Scientist: The target's only tryptophan sits in a strand at the binding site, amid tyrosines, aliphatic side chains and scattered charges. The protein is a PRC-barrel domain-containing protein from the TACK group, possibly just one domain of it.

Target sequence: MSSQEEETRTAYGFSIGDKVITDLGVLGTVEDIIDVQGKPYLLIRWKNKSKGAYGFEEIKRYGIKRAPS

Starting nanobody, numbered sequentially along the chain: QVQLVESGGGLVQAGDSLRLACAASGIPFDFFEVGWFRQAPGKEREYIARISSDGDDTYYADSVKGRYTISRDNAKNTAYLQMNSLKPEDTANYYCAARLYPPGRRRTPLPKYWGQGTQVTVSS

Modelled complex:
Amino acid sequence: MSSQEEETRTAYGFSIGDKVITDLGVLGTVEDIIDVQGKPYLLIRWKNKSKGAYGFEEIKRYGIKRAPS
Amino acid sequence: QVQLVESGGGLVQAGDSLRLACAASGIPFDFFEVGWFRQAPGKEREYIARISSDGDDTYYADSVKGRYTISRDNAKNTAYLQMNSLKPEDTANYYCAARLYPPGRRRTPLPKYWGQGTQVTVSS
């Protein structure tokens, strides 16, 4: 297995590259995880090609979870 | 630290143009939508324009549609509002704001980060 996945940054139980889904069924991929004001944000590209940054509050607000593999 | 700094406001005459800029730091700018709001004295803040994180989708309120153009340069972490054919009723404090794209929802949450505002005054 690639050792790069073990070194991939994680936050809130997500890793870079994870497939995710919202509480309304919208699918996306975690492209990066960065700090904003000292807190991690998930940088997610959604299936409609829109991009966004989501911290803890936003993950809860949109019900963002890892998608089943 | 996160900063959004507006510039380009001033006093102009009706019919003039102005270009506002919003310089961002401390956020991954290309993952945030940018909006422009304005607030005239004694009035509620009005949401007047929005541009998607990649610049491909825009929104304008009816009050400014056809006269204002929002744009962004992600390489410079800056968004712009070109305001043409200004009217006295456009007099307001203008604020840029950065907000998160709300996946799958139509209700728009309030912006997460706000600038301090720049005053635009249009005399008749």

Colleague: The structures and binding effects we discuss are all computed predictions, with no experimental measurement behind them. Each candidate is compared with its parent, the best design up to that point.

Scientist: What does the binder's Ser53 to Thr do in CDR2?

Colleague: It gives a predicted gain and becomes the parent. Both side chains only graze target Lys51, so the contacts offer no clear reason. Threonine's branching may steady the loop.

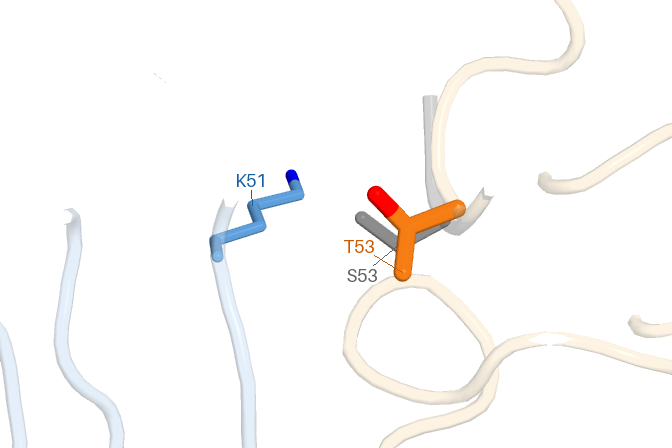
Ser53 to Thr beside target Lys51, with the old side chain gray, the new one orange and target residues blue. Here and below, any dashes link polar atoms that lie close in one sampled model; the text goes by what most predictions agree on, which may be fewer bonds.

Scientist: How about Pro28 to Trp in CDR1, Thr53 to Arg, and Lys112 to Leu in CDR3?

Colleague: That is expected to be a much weaker binder, with no reliable pose. In the parent, Pro28 rests on target Ile34 and Leu43, while Lys112 lies against target Tyr41 and pairs with Glu58. Tryptophan may crowd the first patch, leucine cannot form the salt bridge, and arginine might repel target Lys51.

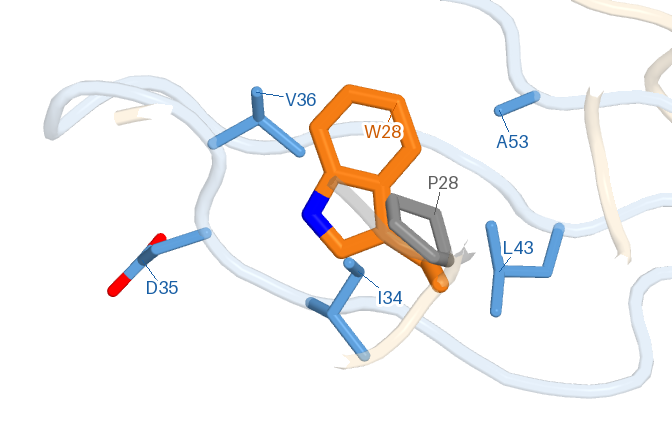
Pro28 to Trp, laid onto the parent's pose, near target Ile34, Val36 and Leu43.

Scientist: And Phe31 to Ser in CDR1 with Gly104 to Ala in CDR3?

Colleague: A large predicted loss. Phe31 covers target Leu43, Lys51 and Gly52, whereas serine reaches only Gly52 and Ala53. Ala104 settles against target Leu24, which glycine only brushes. Uncovering hydrophobic Leu43 is a plausible cost, though either mutation could be responsible.

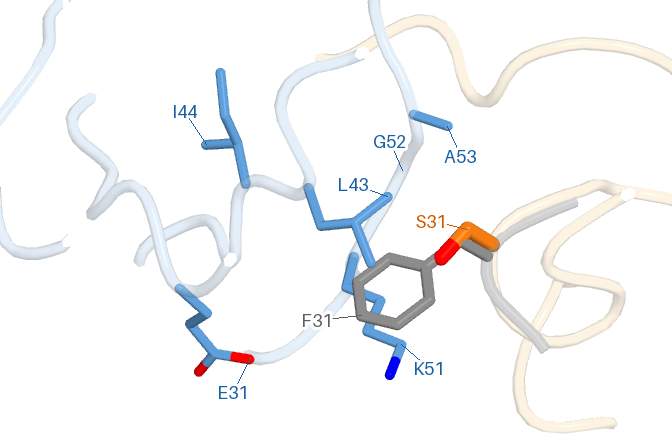
Phe31 to Ser near target Leu43, Lys51, Gly52 and Ala53.

Scientist: What happens with Asp57 to Ser in CDR2?

Colleague: Predicted binding is essentially unchanged, and the parent stays. Neither side chain makes lasting contact with the target.

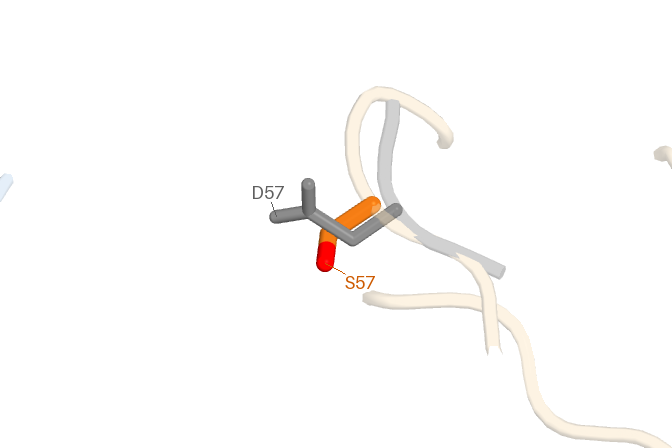
Asp57 to Ser, with no target residue close enough to draw.

Scientist: Suppose Ile27 goes to Met in CDR1 and Tyr113 to Asp in CDR3.

Colleague: The predicted loss is large, and the binder cannot be placed confidently. Ile27 only skims target Val36, and Tyr113 skims Val36, Gln37 and Tyr41. Such light contacts explain little, but these residues may support the binder's own loops.

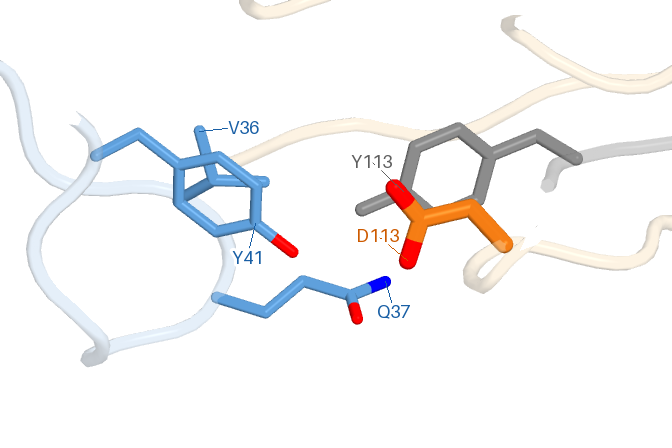
Tyr113 to Asp near target Val36, Gln37 and Tyr41.

Scientist: Where do Phe32 to Tyr in CDR1 and Pro102 to Ser in CDR3 lead?

Colleague: To a candidate expected to be a stronger binder, so both carry forward. Tyr32 keeps the packing on target Ala53. Ser102 still lies against target Tyr62 and adds a hydrogen bond that proline cannot make. The binder's Leu100 also picks up target Gly52, and its Pro103 picks up Val26. The new bond may help, but neither mutation is isolated.

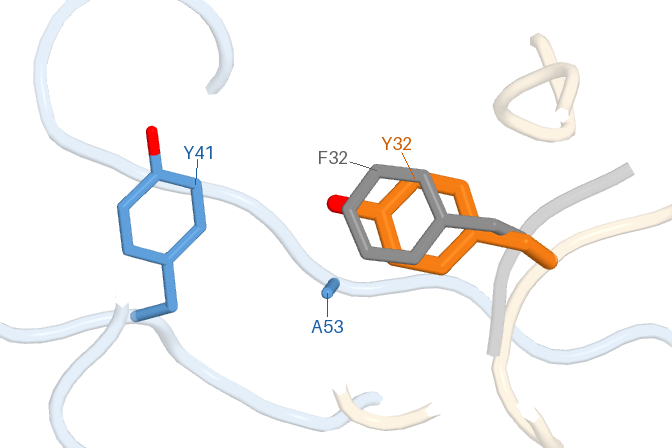
Phe32 to Tyr near target Tyr41 and Ala53.

Scientist: What about Pro28 to Ala, with Ser102 back to Pro?

Colleague: Together they bring a large predicted loss. Pro28 spans target Ile34, Val36 and Leu43, while alanine holds only Leu43, suggesting it is too small for this hydrophobic patch. Pro102 gives up the hydrogen bond to target Tyr62. The binder's Leu100 also leaves target Gly52, although its Lys112 regains Tyr41.

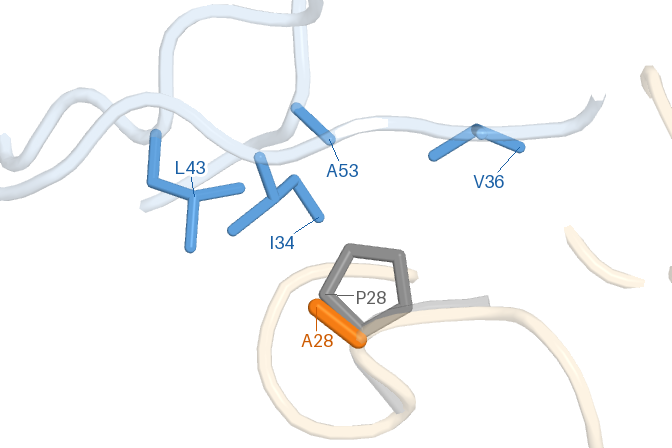
Pro28 to Ala near target Ile34, Val36 and Leu43.

Scientist: How do Ile27 to Gly and, in CDR3, Tyr101 to Thr fare?

Colleague: That candidate is expected to be a far weaker binder, and its pose is uncertain. The parent's Tyr101 packs against that lone target tryptophan, Trp46, and against Ser50. It also hydrogen-bonds to target Asn48 and makes a backbone hydrogen bond with Tyr54. Threonine is probably too short to replace the ring, and glycine may loosen CDR1.

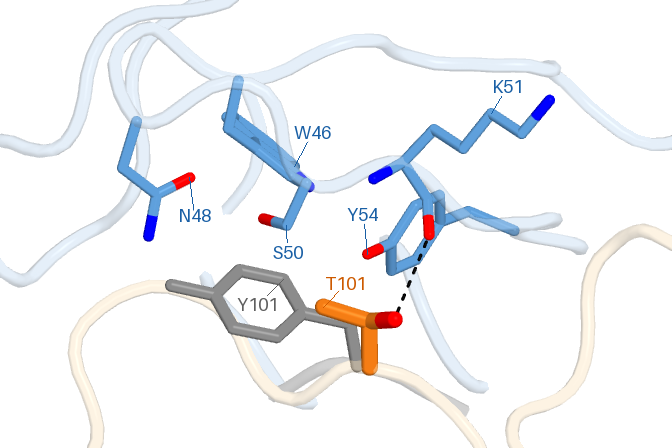
Tyr101 to Thr near target Trp46, Asn48, Ser50 and Tyr54.

Scientist: Take Arg105 to Asn and Lys112 to Ile, both in CDR3.

Colleague: There is a large predicted loss, with no dependable pose. Arg105 pairs with target Asp23 and leans on Leu24 and Tyr62, while Lys112 pairs with target Glu58. Neutral replacements can form neither salt bridge, which may be the cause.

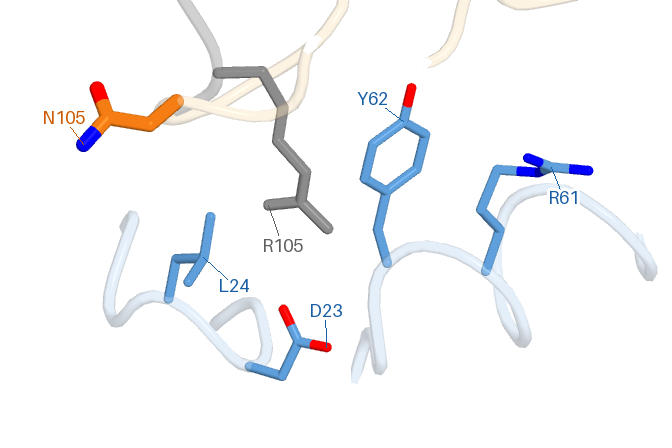
Arg105 to Asn near target Asp23, Leu24 and Tyr62.

Scientist: And Asp57 to Ser, Tyr101 to Arg and Ser102 to Pro together?

Colleague: Expect a much weaker binder. Arg101 keeps the backbone bond with target Tyr54 but loses Trp46, Ser50 and Asn48, and Pro102 drops the hydrogen bond to Tyr62. The binder's Leu100 and Pro103 shed contacts too, although its Arg106 gains target Asp23 and Leu24 and its Asp30 gains Lys51. Ser57 stays clear of the target and is neutral alone, so suspicion falls on CDR3.

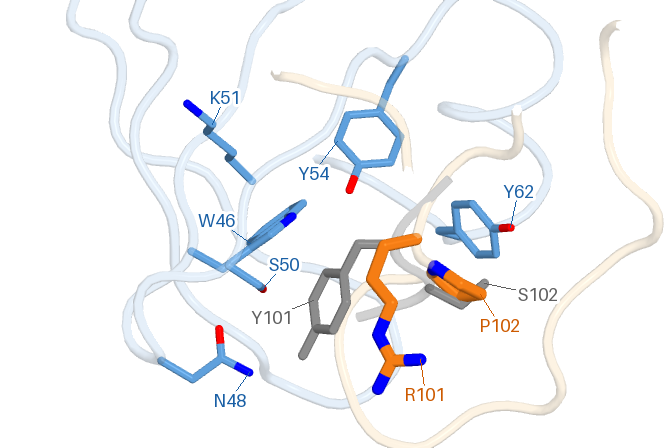
Tyr101 to Arg and Ser102 to Pro near target Trp46, Asn48, Tyr54 and Tyr62.

Scientist: What comes of Pro28 to Tyr, Phe31 to Ile and Lys112 to Asn?

Colleague: A large predicted loss, without a trustworthy pose. The mutations reshape both CDR1 side chains covering target Leu43 and remove the charge facing Glu58. Their separate costs are unknown.

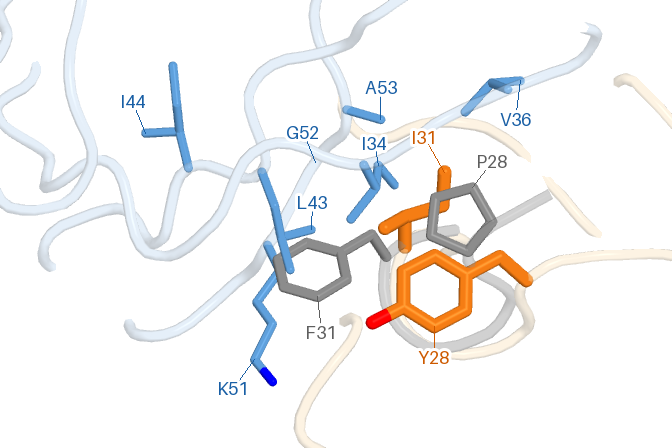
Phe31 to Ile and Pro28 to Tyr near target Ile34, Val36, Leu43 and Lys51.

Scientist: How about Glu33 to Asp in CDR1 and Ser52 to Asp in CDR2?

Colleague: The pair yields a predicted gain and joins the parent. Neither position steadily touches the target, before or after, but the binder's Asp54 now forms a salt bridge with target Lys51. The effect may be indirect, through loop shape or extra negative charge near that lysine.

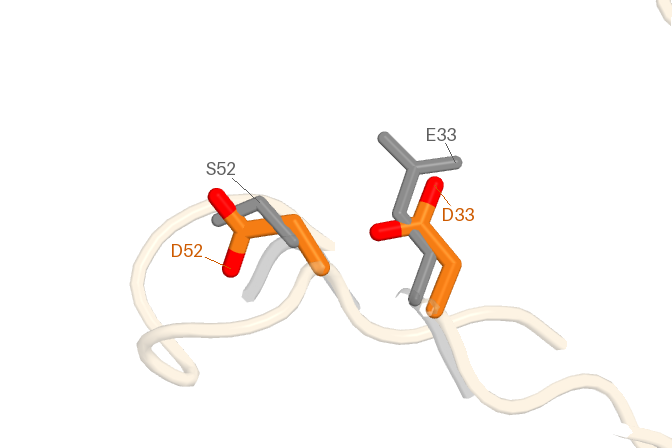
Glu33 to Asp and Ser52 to Asp, with no target residue close enough to draw.

Scientist: What if CDR3 takes Leu100 to Ile, Gly104 to Arg and Tyr113 to Leu?

Colleague: The result is expected to be a far weaker binder. Ile100 keeps target Ala53, Tyr54 and Glu58 but loses Gly52, and Leu113 falls out of contact. Arg104 pairs with target Asp23, packs on Leu24 and Tyr62, and hydrogen-bonds to Arg61's backbone. Meanwhile the binder's Arg105 loses Asp23, Ser102 loses its bond to Tyr62, and Pro103 leaves target Tyr54. The new contacts seem to come at the expense of established ones.

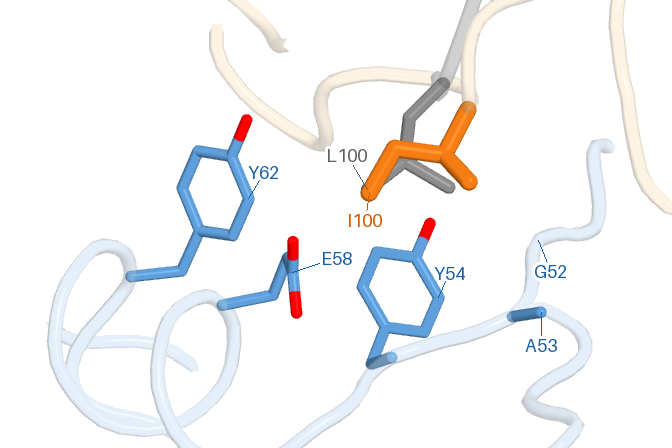
Leu100 to Ile near target Gly52, Ala53, Tyr54 and Glu58.

Scientist: And Pro28 to Gly with Phe31 to Arg?

Colleague: The predicted loss is large, and no pose emerges with confidence. Glycine has no side chain to cover target Ile34, Val36 and Leu43. Arginine would put positive charge where phenylalanine meets Leu43 and Lys51, probably a poor match for both.

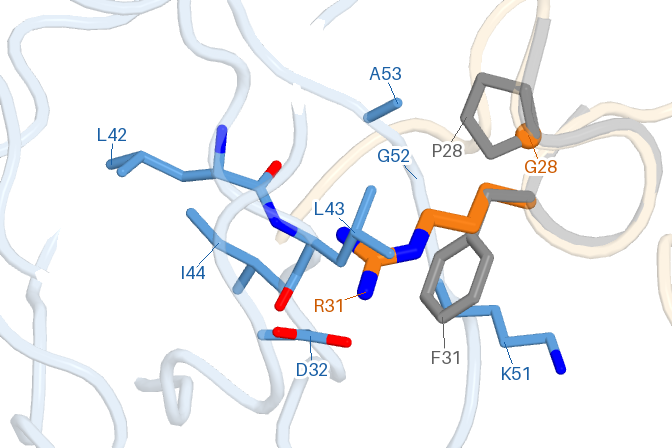
Phe31 to Arg and Pro28 to Gly, laid onto the parent's pose, near target Leu43, Lys51 and Gly52.

Scientist: What about Asp57 to Ser, plus Arg99 to Glu and Arg107 to Gly in CDR3?

Colleague: This is expected to be a stronger binder, and all three carry forward. None of these positions has lasting target contact in either form, so contacts do not explain it. Since Ser57 alone is neutral in an earlier parent, the CDR3 mutations are likelier contributors, perhaps through charge or loop shape.

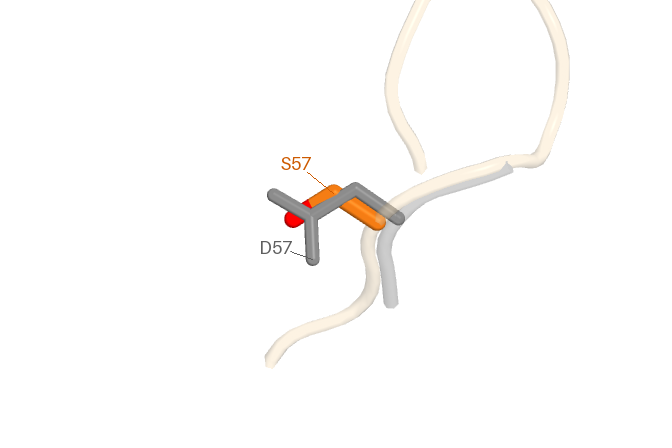
Asp57 to Ser, with no target residue near enough to show.

Scientist: What does Phe31 to Leu do by itself?

Colleague: It causes a large predicted loss, so the parent stays. Leucine still touches target Leu43, Lys51 and Gly52, and adds Ala53. However, the binder's Pro28 loses Leu43 and its Pro103 loses target Tyr54. Hydrophobicity alone appears insufficient, and the flat ring may help seat both loops.

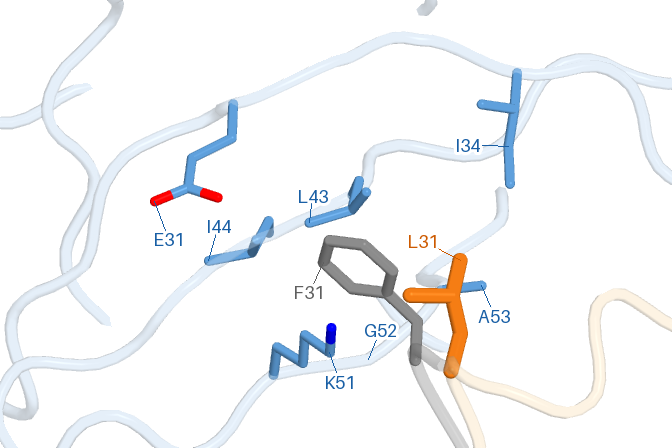
Phe31 to Leu near target Leu43, Lys51, Gly52 and Ala53.

Scientist: Which design is best overall?

Colleague: The one carrying Tyr32, Asp33, Asp52, Thr53, Ser57, Glu99, Ser102 and Gly107. It shows a large predicted gain over the start and has a confidently modelled interface.

Final sequence: QVQLVESGGGLVQAGDSLRLACAASGIPFDFYDVGWFRQAPGKEREYIARIDTDGDSTYYADSVKGRYTISRDNAKNTAYLQMNSLKPEDTANYYCAAELYSPGRRGTPLPKYWGQGTQVTVSS

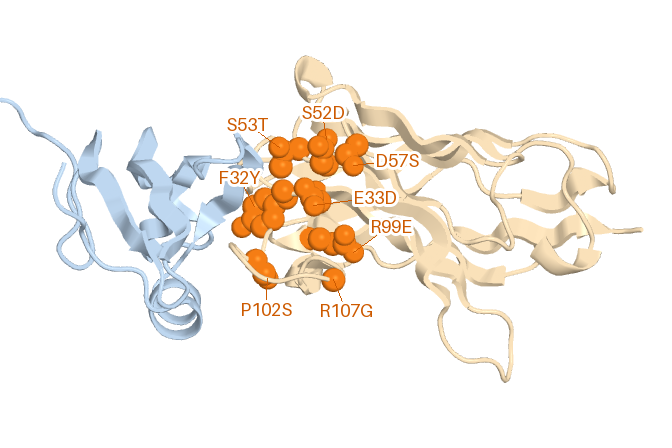
The final complex, with the target pale blue, the binder pale orange and side chains that differ from the start as orange spheres.

Scientist: So what does this target want from a binder?

Colleague: The predictions favor a close fit by two loops. In CDR1, compact Pro28 covers target Ile34, Val36 and Leu43, and aromatic Phe31 lies across Leu43, Lys51 and Gly52. In CDR3, Leu100 packs along target Gly52 to Tyr54, and Tyr101 offers a ring to Trp46 and a hydrogen bond to Asn48. Small, polar Ser102 bonds to target Tyr62, while Pro103 nestles among Trp46, Tyr54 and Tyr62.

Around that core, they favor acidic Asp54 opposite target Lys51 and basic Lys112 opposite Glu58. Arg105 rests on target Leu24 and Tyr62, though its Asp23 salt bridge is absent from the final model.

They argue against replacing Phe31, even with leucine. They also discourage resizing Pro28, removing Tyr101's ring or neutralizing Lys112, although those mutations only appear alongside others. The predicted gains come from modest substitutions at the interface and from positions outside it, with the hydrophobic anchors left in place.